Client: The target is the bacterial secretion system apparatus protein SsaM: MDWDLITERNIQLFIQLAGLAERPLATNMFWRQGQYETYLNYHNGRIHLCQILKQTFLDEELLFKALANWKPAAFQGIPQRLFLLRDGLAMSCSPPLSSSAELWLRLHHRQIKFLESQCVHG

The starting nanobody, numbered sequentially rather than by an antibody scheme, is: QLQLVESGGGLVQAGGSLRLSCTASGSSDLMGWFRQGPGKEREFVAVINWDGTSTYYVDSVKGRFTISRDNAKNTLYLQMNSLKSEDTAVYYCAALLYYNIENMYWGKGTRVTVSS

Predicted starting complex, target first:
Amino acid sequence: MDWDLITERNIQLFIQLAGLAERPLATNMFWRQGQYETYLNYHNGRIHLCQILKQTFLDEELLFKALANWKPAAFQGIPQRLFLLRDGLAMSCSPPLSSSAELWLRLHHRQIKFLESQCVHG
Amino acid sequence: QLQLVESGGGLVQAGGSLRLSCTASGSSDLMGWFRQGPGKEREFVAVINWDGTSTYYVDSVKGRFTISRDNAKNTLYLQMNSLKSEDTAVYYCAALLYYNIENMYWGKGTRVTVSS
Repeated sequence: MDWDLITERNIQLFIQLAGLAERPLATNMFWRQGQYETYLNYHNGRIHLCQILKQTFLDEELLFKALANWKPAAFQGIPQRLFLLRDGLAMSCSPPLSSSAELWLRLHHRQIKFLESQCVHG
Repeated sequence: QLQLVESGGGLVQAGGSLRLSCTASGSSDLMGWFRQGPGKEREFVAVINWDGTSTYYVDSVKGRFTISRDNAKNTLYLQMNSLKSEDTAVYYCAALLYYNIENMYWGKGTRVTVSS
């Protein structure tokens, strides 16, 4: 691990506040919660947050709905990456250098909420 | 770089029809139409996949607008029927490569004005 104590505390705080299972800290961490996979990666002071809404097949309709509902301003001014994988719809971002666990938590919740809304039956 | 050129915009009376075209310099996985009305954010209108087998429309245009593509001409179409004043907007052609929004390409837009 090549991070300082402040970074370590922020990662631990994020994990605790987000309700993710505690585990030994690493620069690349992964959790599964129902249909969602959560990734937290850390390199050179930058956090990369990724949520994947898991599917068993390539589902173009999920991407179509996401494009129809795309509102990038809802993410605290942090650009989001949206892409379709064979096994899910993924959303990721890289918060600014020295950003706080509170910002990471807000982004985490907004990513989940956005992905969840694409599964609502009409 | 993928280049997109729209045409077919203009002034039309409410209840009328227009057909928009978009010529692309190459192929893409998805093509679609977005629009931006006066004082509004750009909004999704319709999308079609590469071989035309799947389409999706925003609810406000469903049944009135039809998206299609002609891959031999690298051209995307939007047939707009039963036009309403709220359809007044600049219409943008969009193309998406690799199912990734970071690889989205945009045309410069064509203006559609629907008068009462």

Consultant: Every structure and every effect of a mutation discussed here comes from computational prediction, not from measurement.

Client: In the first trial, would the Y99N variant be preferred over the parent sequence for engaging the target?

Consultant: No, the parent is predicted to bind better. The binder's Tyr99 hydrogen-bonds to target Glu60, lies against Glu60, Leu63 and Leu84, and pairs its backbone with that of Leu84. With asparagine, no reliable binding arrangement emerges, probably because a short amide cannot replace the ring's packing.

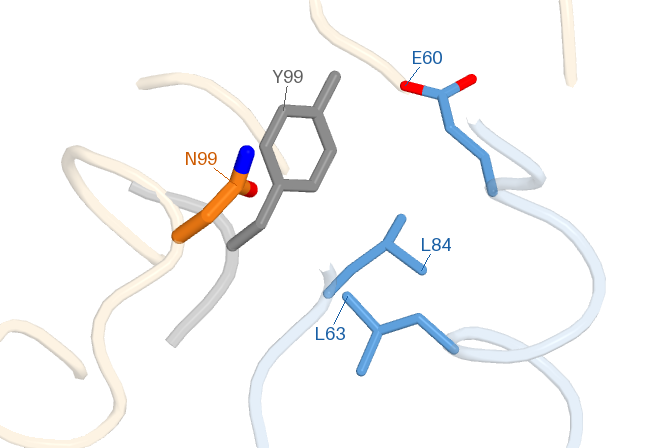
Y99N overlaid on the parent's pose, with the old side chain gray, the new one orange, and target Glu60, Leu63 and Leu84 blue. Here and below, any dashes link polar atoms that lie close in one sampled model; the discussion ignores those that don't recur across predictions.

Client: Would N100D be a gain or a loss for binding?

Consultant: A predicted loss. The binder's Asn100 rests against target Phe83, whereas the aspartate variant cannot be placed with confidence. The two side chains are similar in size, so the likely problem is a negative charge beside a hydrophobic ring.

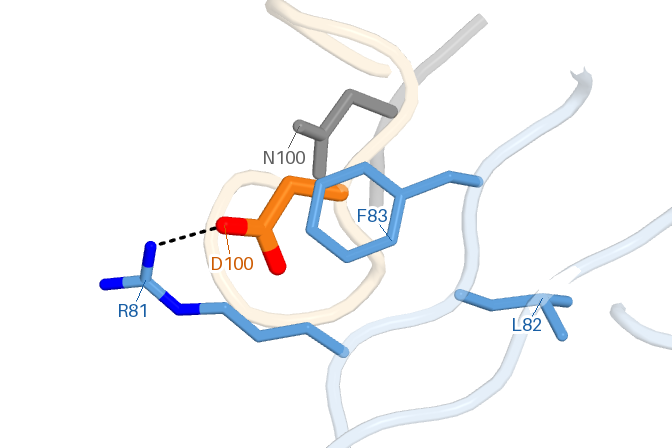
N100D beside target Arg81, Leu82 and Phe83.

Client: If N100S were made instead, would you call the result a stronger or weaker binder?

Consultant: Stronger, by prediction, so it becomes the parent sequence. Serine only grazes target Leu82 and Phe83, while binder Leu30 gains contact with target Leu63. A small, neutral residue may let the loop settle more comfortably along the target strand.

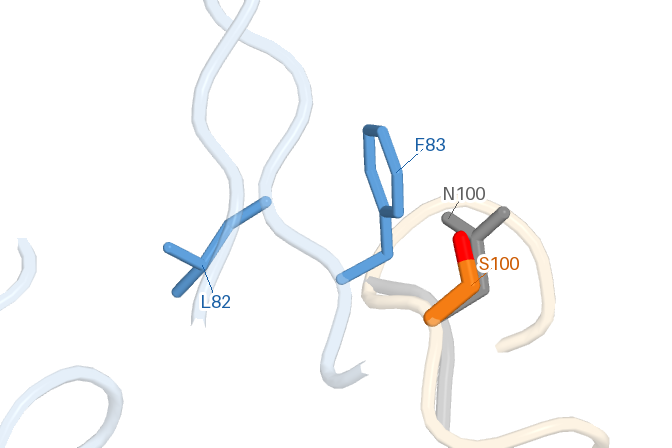
N100S beside target Leu82 and Phe83.

Client: Is Y56Q a gain-of-affinity mutation?

Consultant: No, it reduces the predicted affinity. Binder Tyr56 covers target Phe64 and Lys65, but glutamine meets Glu61 instead. The nanobody shifts, bringing its Phe34 onto the target while losing, among other contacts, the hydrogen bond from its Asn49 to target Glu60. The tyrosine ring seems to help position it on the helix.

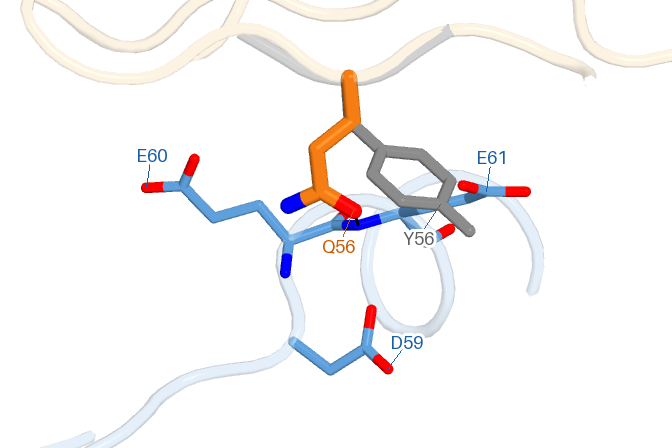
Y56Q near target Asp59, Glu60 and Glu61, with the old binder overlaid on the new pose.

Client: How should W50S be ranked against the parent sequence?

Consultant: Above it in predicted binding, and it is carried forward. Binder Trp50 only brushes target Glu60, and serine makes no persistent contact. The contacts do not explain the gain, though shedding a bulky, little-used side chain may help its neighbours fit.

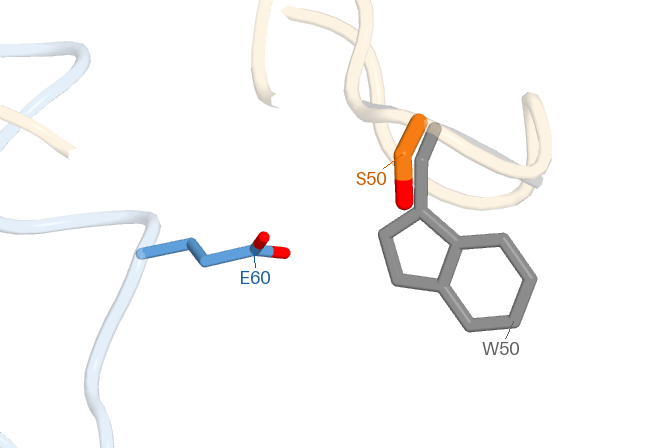
W50S near target Glu60.

Client: Suppose I say L96M would impair recognition of the target. True?

Consultant: Not true; recognition is predicted to improve, and the mutation stays. Binder Leu96 scarcely reaches target Leu63, whereas methionine settles against Leu67. Its longer, flexible chain plausibly reaches a hydrophobic part of the helix that branched leucine misses.

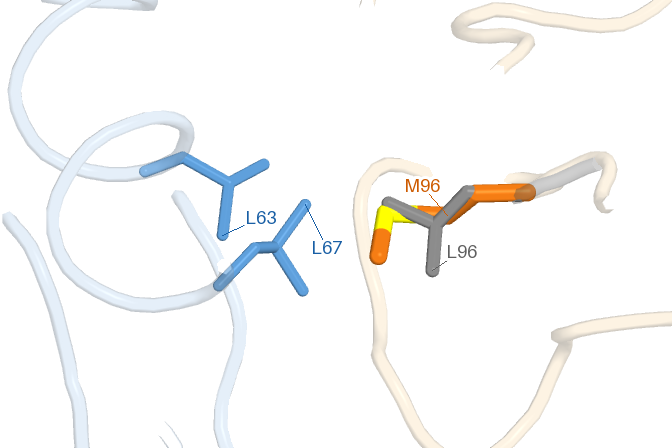
L96M with target Leu63 and Leu67.

Client: With N100S/W50S/L96M in place, would Y99N now be preferred over the parent sequence?

Consultant: No, the parent is expected to bind far better. Its Tyr99 now touches target Leu58 as well as Glu60, Leu63 and Leu84. Asparagine again leaves the complex without a dependable pose, suggesting that the gains elsewhere cannot compensate for this ring.

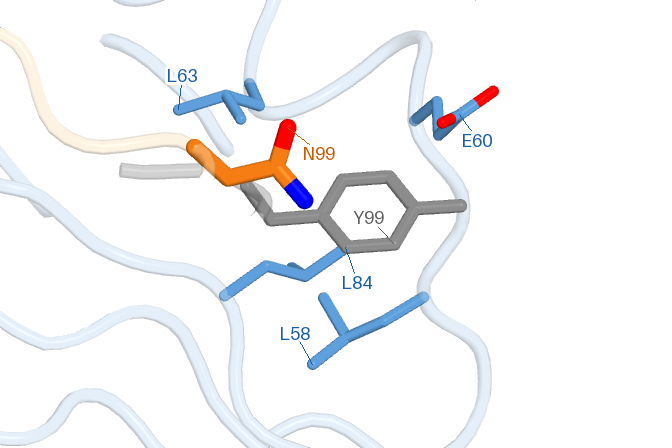
Y99N with target Leu58, Glu60, Leu63 and Leu84.

Client: Would N49W be a gain or a loss?

Consultant: A large predicted loss. Binder Asn49 hydrogen-bonds to target Glu60, and the tryptophan variant finds no convincing placement. The large indole probably cannot fit where the compact amide meets the carboxylate.

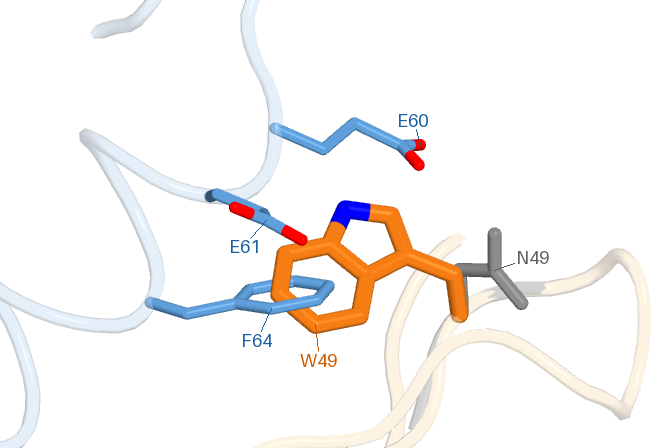
N49W overlaid on the parent's pose, with target Glu60, Glu61 and Phe64.

Client: Would M96A make a stronger or weaker binder?

Consultant: Much weaker, as modelled. Alanine hardly reaches target Leu67, which binder Met96 leans on. The nanobody moves: its Phe44 leaves target Leu67 and Ala68, and its Asn49 loses the bond to Glu60. New contacts from binder Leu30 and Phe34 apparently cannot make up for methionine's reach.

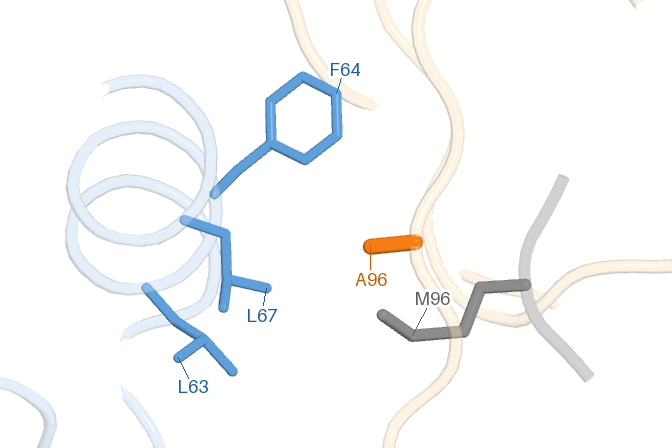
M96A with target Leu63, Phe64 and Leu67.

Client: Does V47M raise affinity?

Consultant: Yes, computed affinity improves, and it joins the parent sequence. Binder Val47 touches only target Phe64, while methionine spans Phe64 and Leu67. Binder Phe44 also gains Phe64. This fuller hydrophobic coverage seems to outweigh the contacts lost from binder Leu30 and Tyr99 to target Leu63, and from binder Ser54 to Phe64.

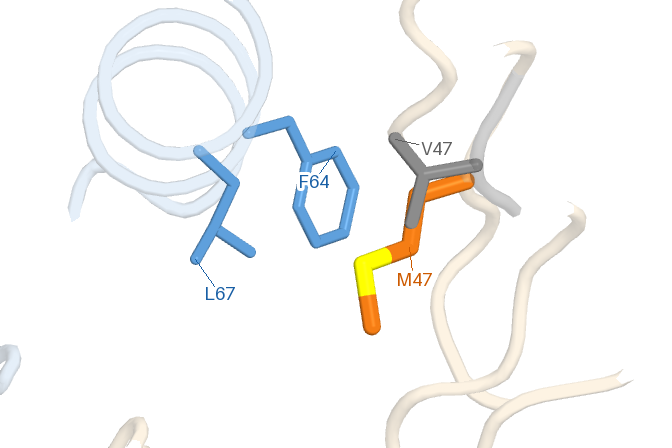
V47M with target Phe64 and Leu67.

Client: Where does M96F rank against the parent sequence?

Consultant: Far below it in predicted binding. Phenylalanine still meets target Leu67, but binder Met47 loses that residue, binder Phe44 loses target Phe64, and binder Tyr99 trades target Leu58 for Leu63. A rigid ring may disrupt packing that flexible methionine accommodates.

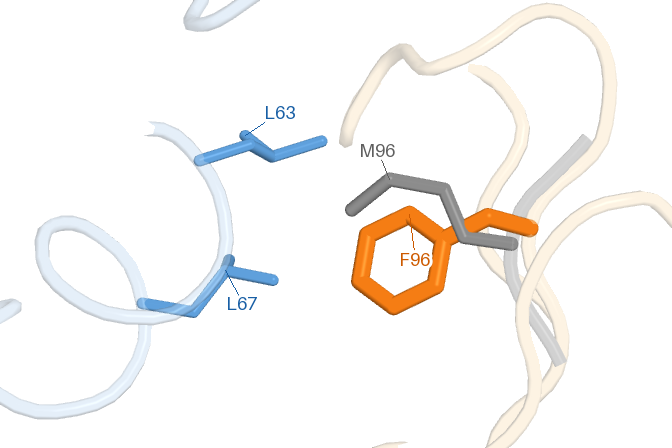
M96F with target Leu63 and Leu67.

Client: Is it true that S54N would impair recognition?

Consultant: Not true; predicted recognition holds about steady. Binder Ser54 hydrogen-bonds to target Glu60 in this parent, whereas asparagine rests on Phe64. The exchanged contacts may roughly cancel, and serine stays.

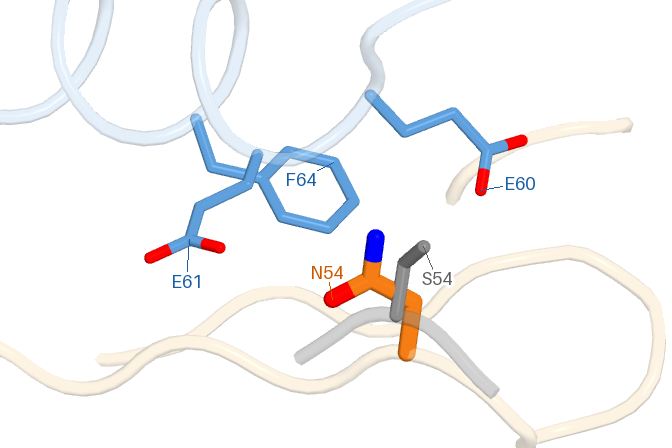
S54N with target Glu60, Glu61 and Phe64.

Client: Would Y99M be preferred over the parent sequence?

Consultant: No, the parent's predicted binding is far better. Its Tyr99 packs against target Leu58, Glu60 and Leu84 and hydrogen-bonds to the latter two, while methionine yields no trustworthy pose. Hydrophobicity alone seems insufficient, although these trials do not separate the value of the ring from that of its hydroxyl.

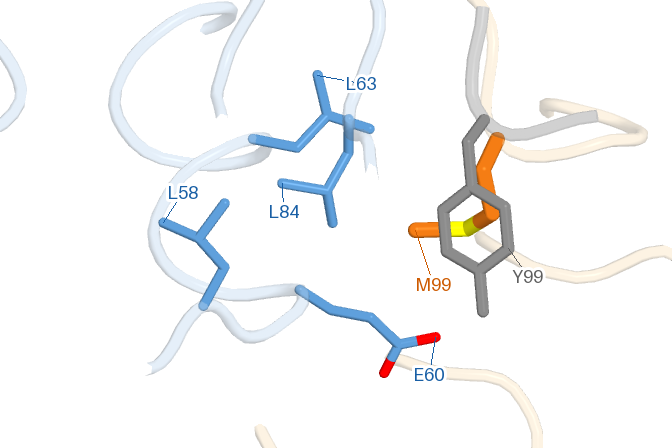
Y99M with target Leu58, Glu60, Leu63 and Leu84.

Client: Is N49K a gain or a loss for binding?

Consultant: A loss, by prediction. Lysine replaces binder Asn49's hydrogen bond to target Glu60 with a salt bridge, but binder Phe44 and Tyr56 lose target Phe64 and Ala68, respectively. The charge pair may not repay the cost of accommodating a longer chain and stripping away its water.

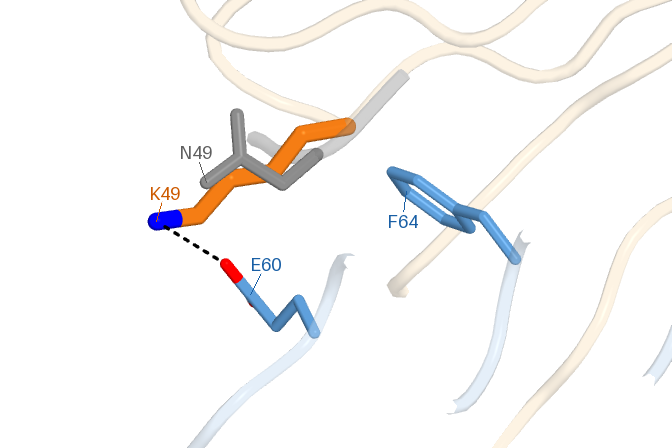
N49K with target Glu60 and Phe64.

Client: With T55V, would you call the binder stronger or weaker?

Consultant: Neither; it is predicted to be comparable, so threonine remains. Both side chains merely skim target Glu61 and Phe64. Swapping a hydroxyl for a methyl group probably matters little at the edge of the interface.

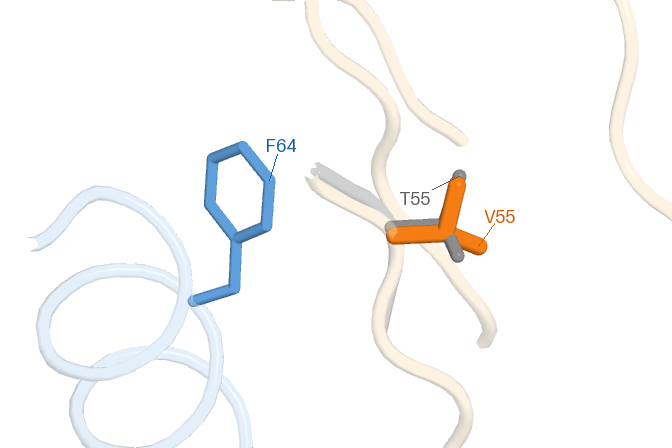
T55V near target Phe64.

Client: Is L30V a gain-of-affinity mutation?

Consultant: No, expected affinity is essentially unchanged, and leucine is kept. Either residue touches target Phe64, so the smaller hydrophobic side chain appears adequate. Nearby, binder Asn49 gains contact with Phe64 as binder Phe44 loses it.

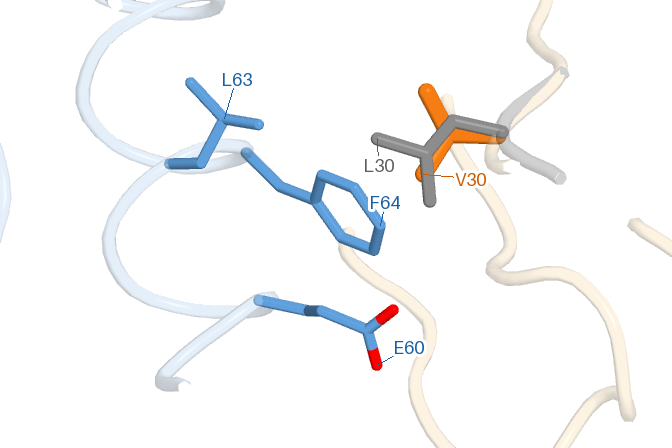
L30V with target Glu60, Leu63 and Phe64.

Client: How should E102Q be ranked against the parent sequence?

Consultant: About level in predicted binding, so glutamate stays. Binder Glu102 forms a salt bridge with target Arg81, and glutamine keeps the packing without the charge pair. That bridge seems to add little, perhaps because water competes for both charges.

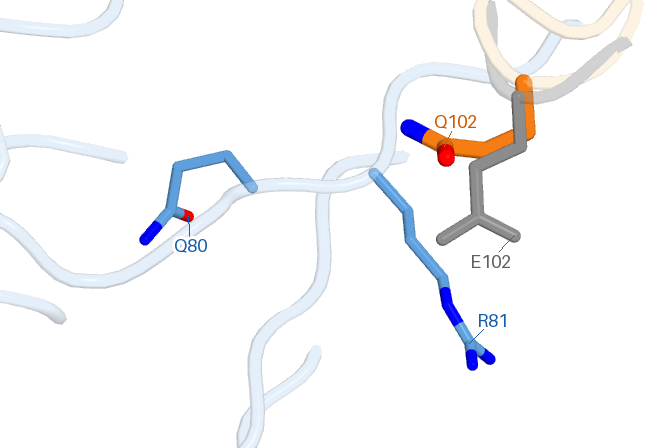
E102Q with target Gln80 and Arg81.

Client: Which design ranks highest overall?

Consultant: The V47M/W50S/L96M/N100S variant, which has a confidently modelled interface and is predicted to bind far better than the start. Its sequence is: QLQLVESGGGLVQAGGSLRLSCTASGSSDLMGWFRQGPGKEREFVAMINSDGTSTYYVDSVKGRFTISRDNAKNTLYLQMNSLKSEDTAVYYCAAMLYYSIENMYWGKGTRVTVSS

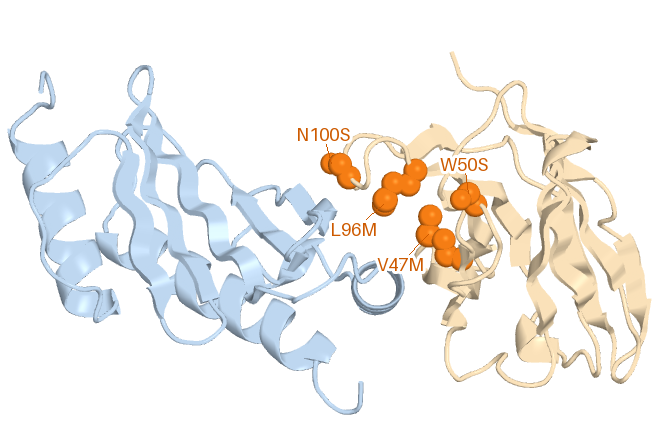
The final complex, with the target pale blue, the binder pale orange and the V47M/W50S/L96M/N100S side chains as orange spheres.

Client: What does this target want from a binder?

Consultant: The predictions favor hydrophobic coverage of the target helix around Phe64, Leu67 and Ala68. The binder supplies it through aromatic Phe44 and Tyr56, flexible methionines at 47 and 96, and leucine or valine at 30. Its Tyr99 and Ile101 add packing and form backbone hydrogen bonds with target Leu84 and Leu82, respectively. Target Glu60 is met by neutral hydrogen-bond donors, notably binder Asn49 and Tyr99.

On the binder, the predictions also favor serine at 50 and 100 and tolerate the conservative changes tried at 54, 55 and 102. They argue against replacing either interface tyrosine with the non-aromatic residues tried, and against tryptophan or lysine at 49, aspartate at 100, and alanine or phenylalanine at 96.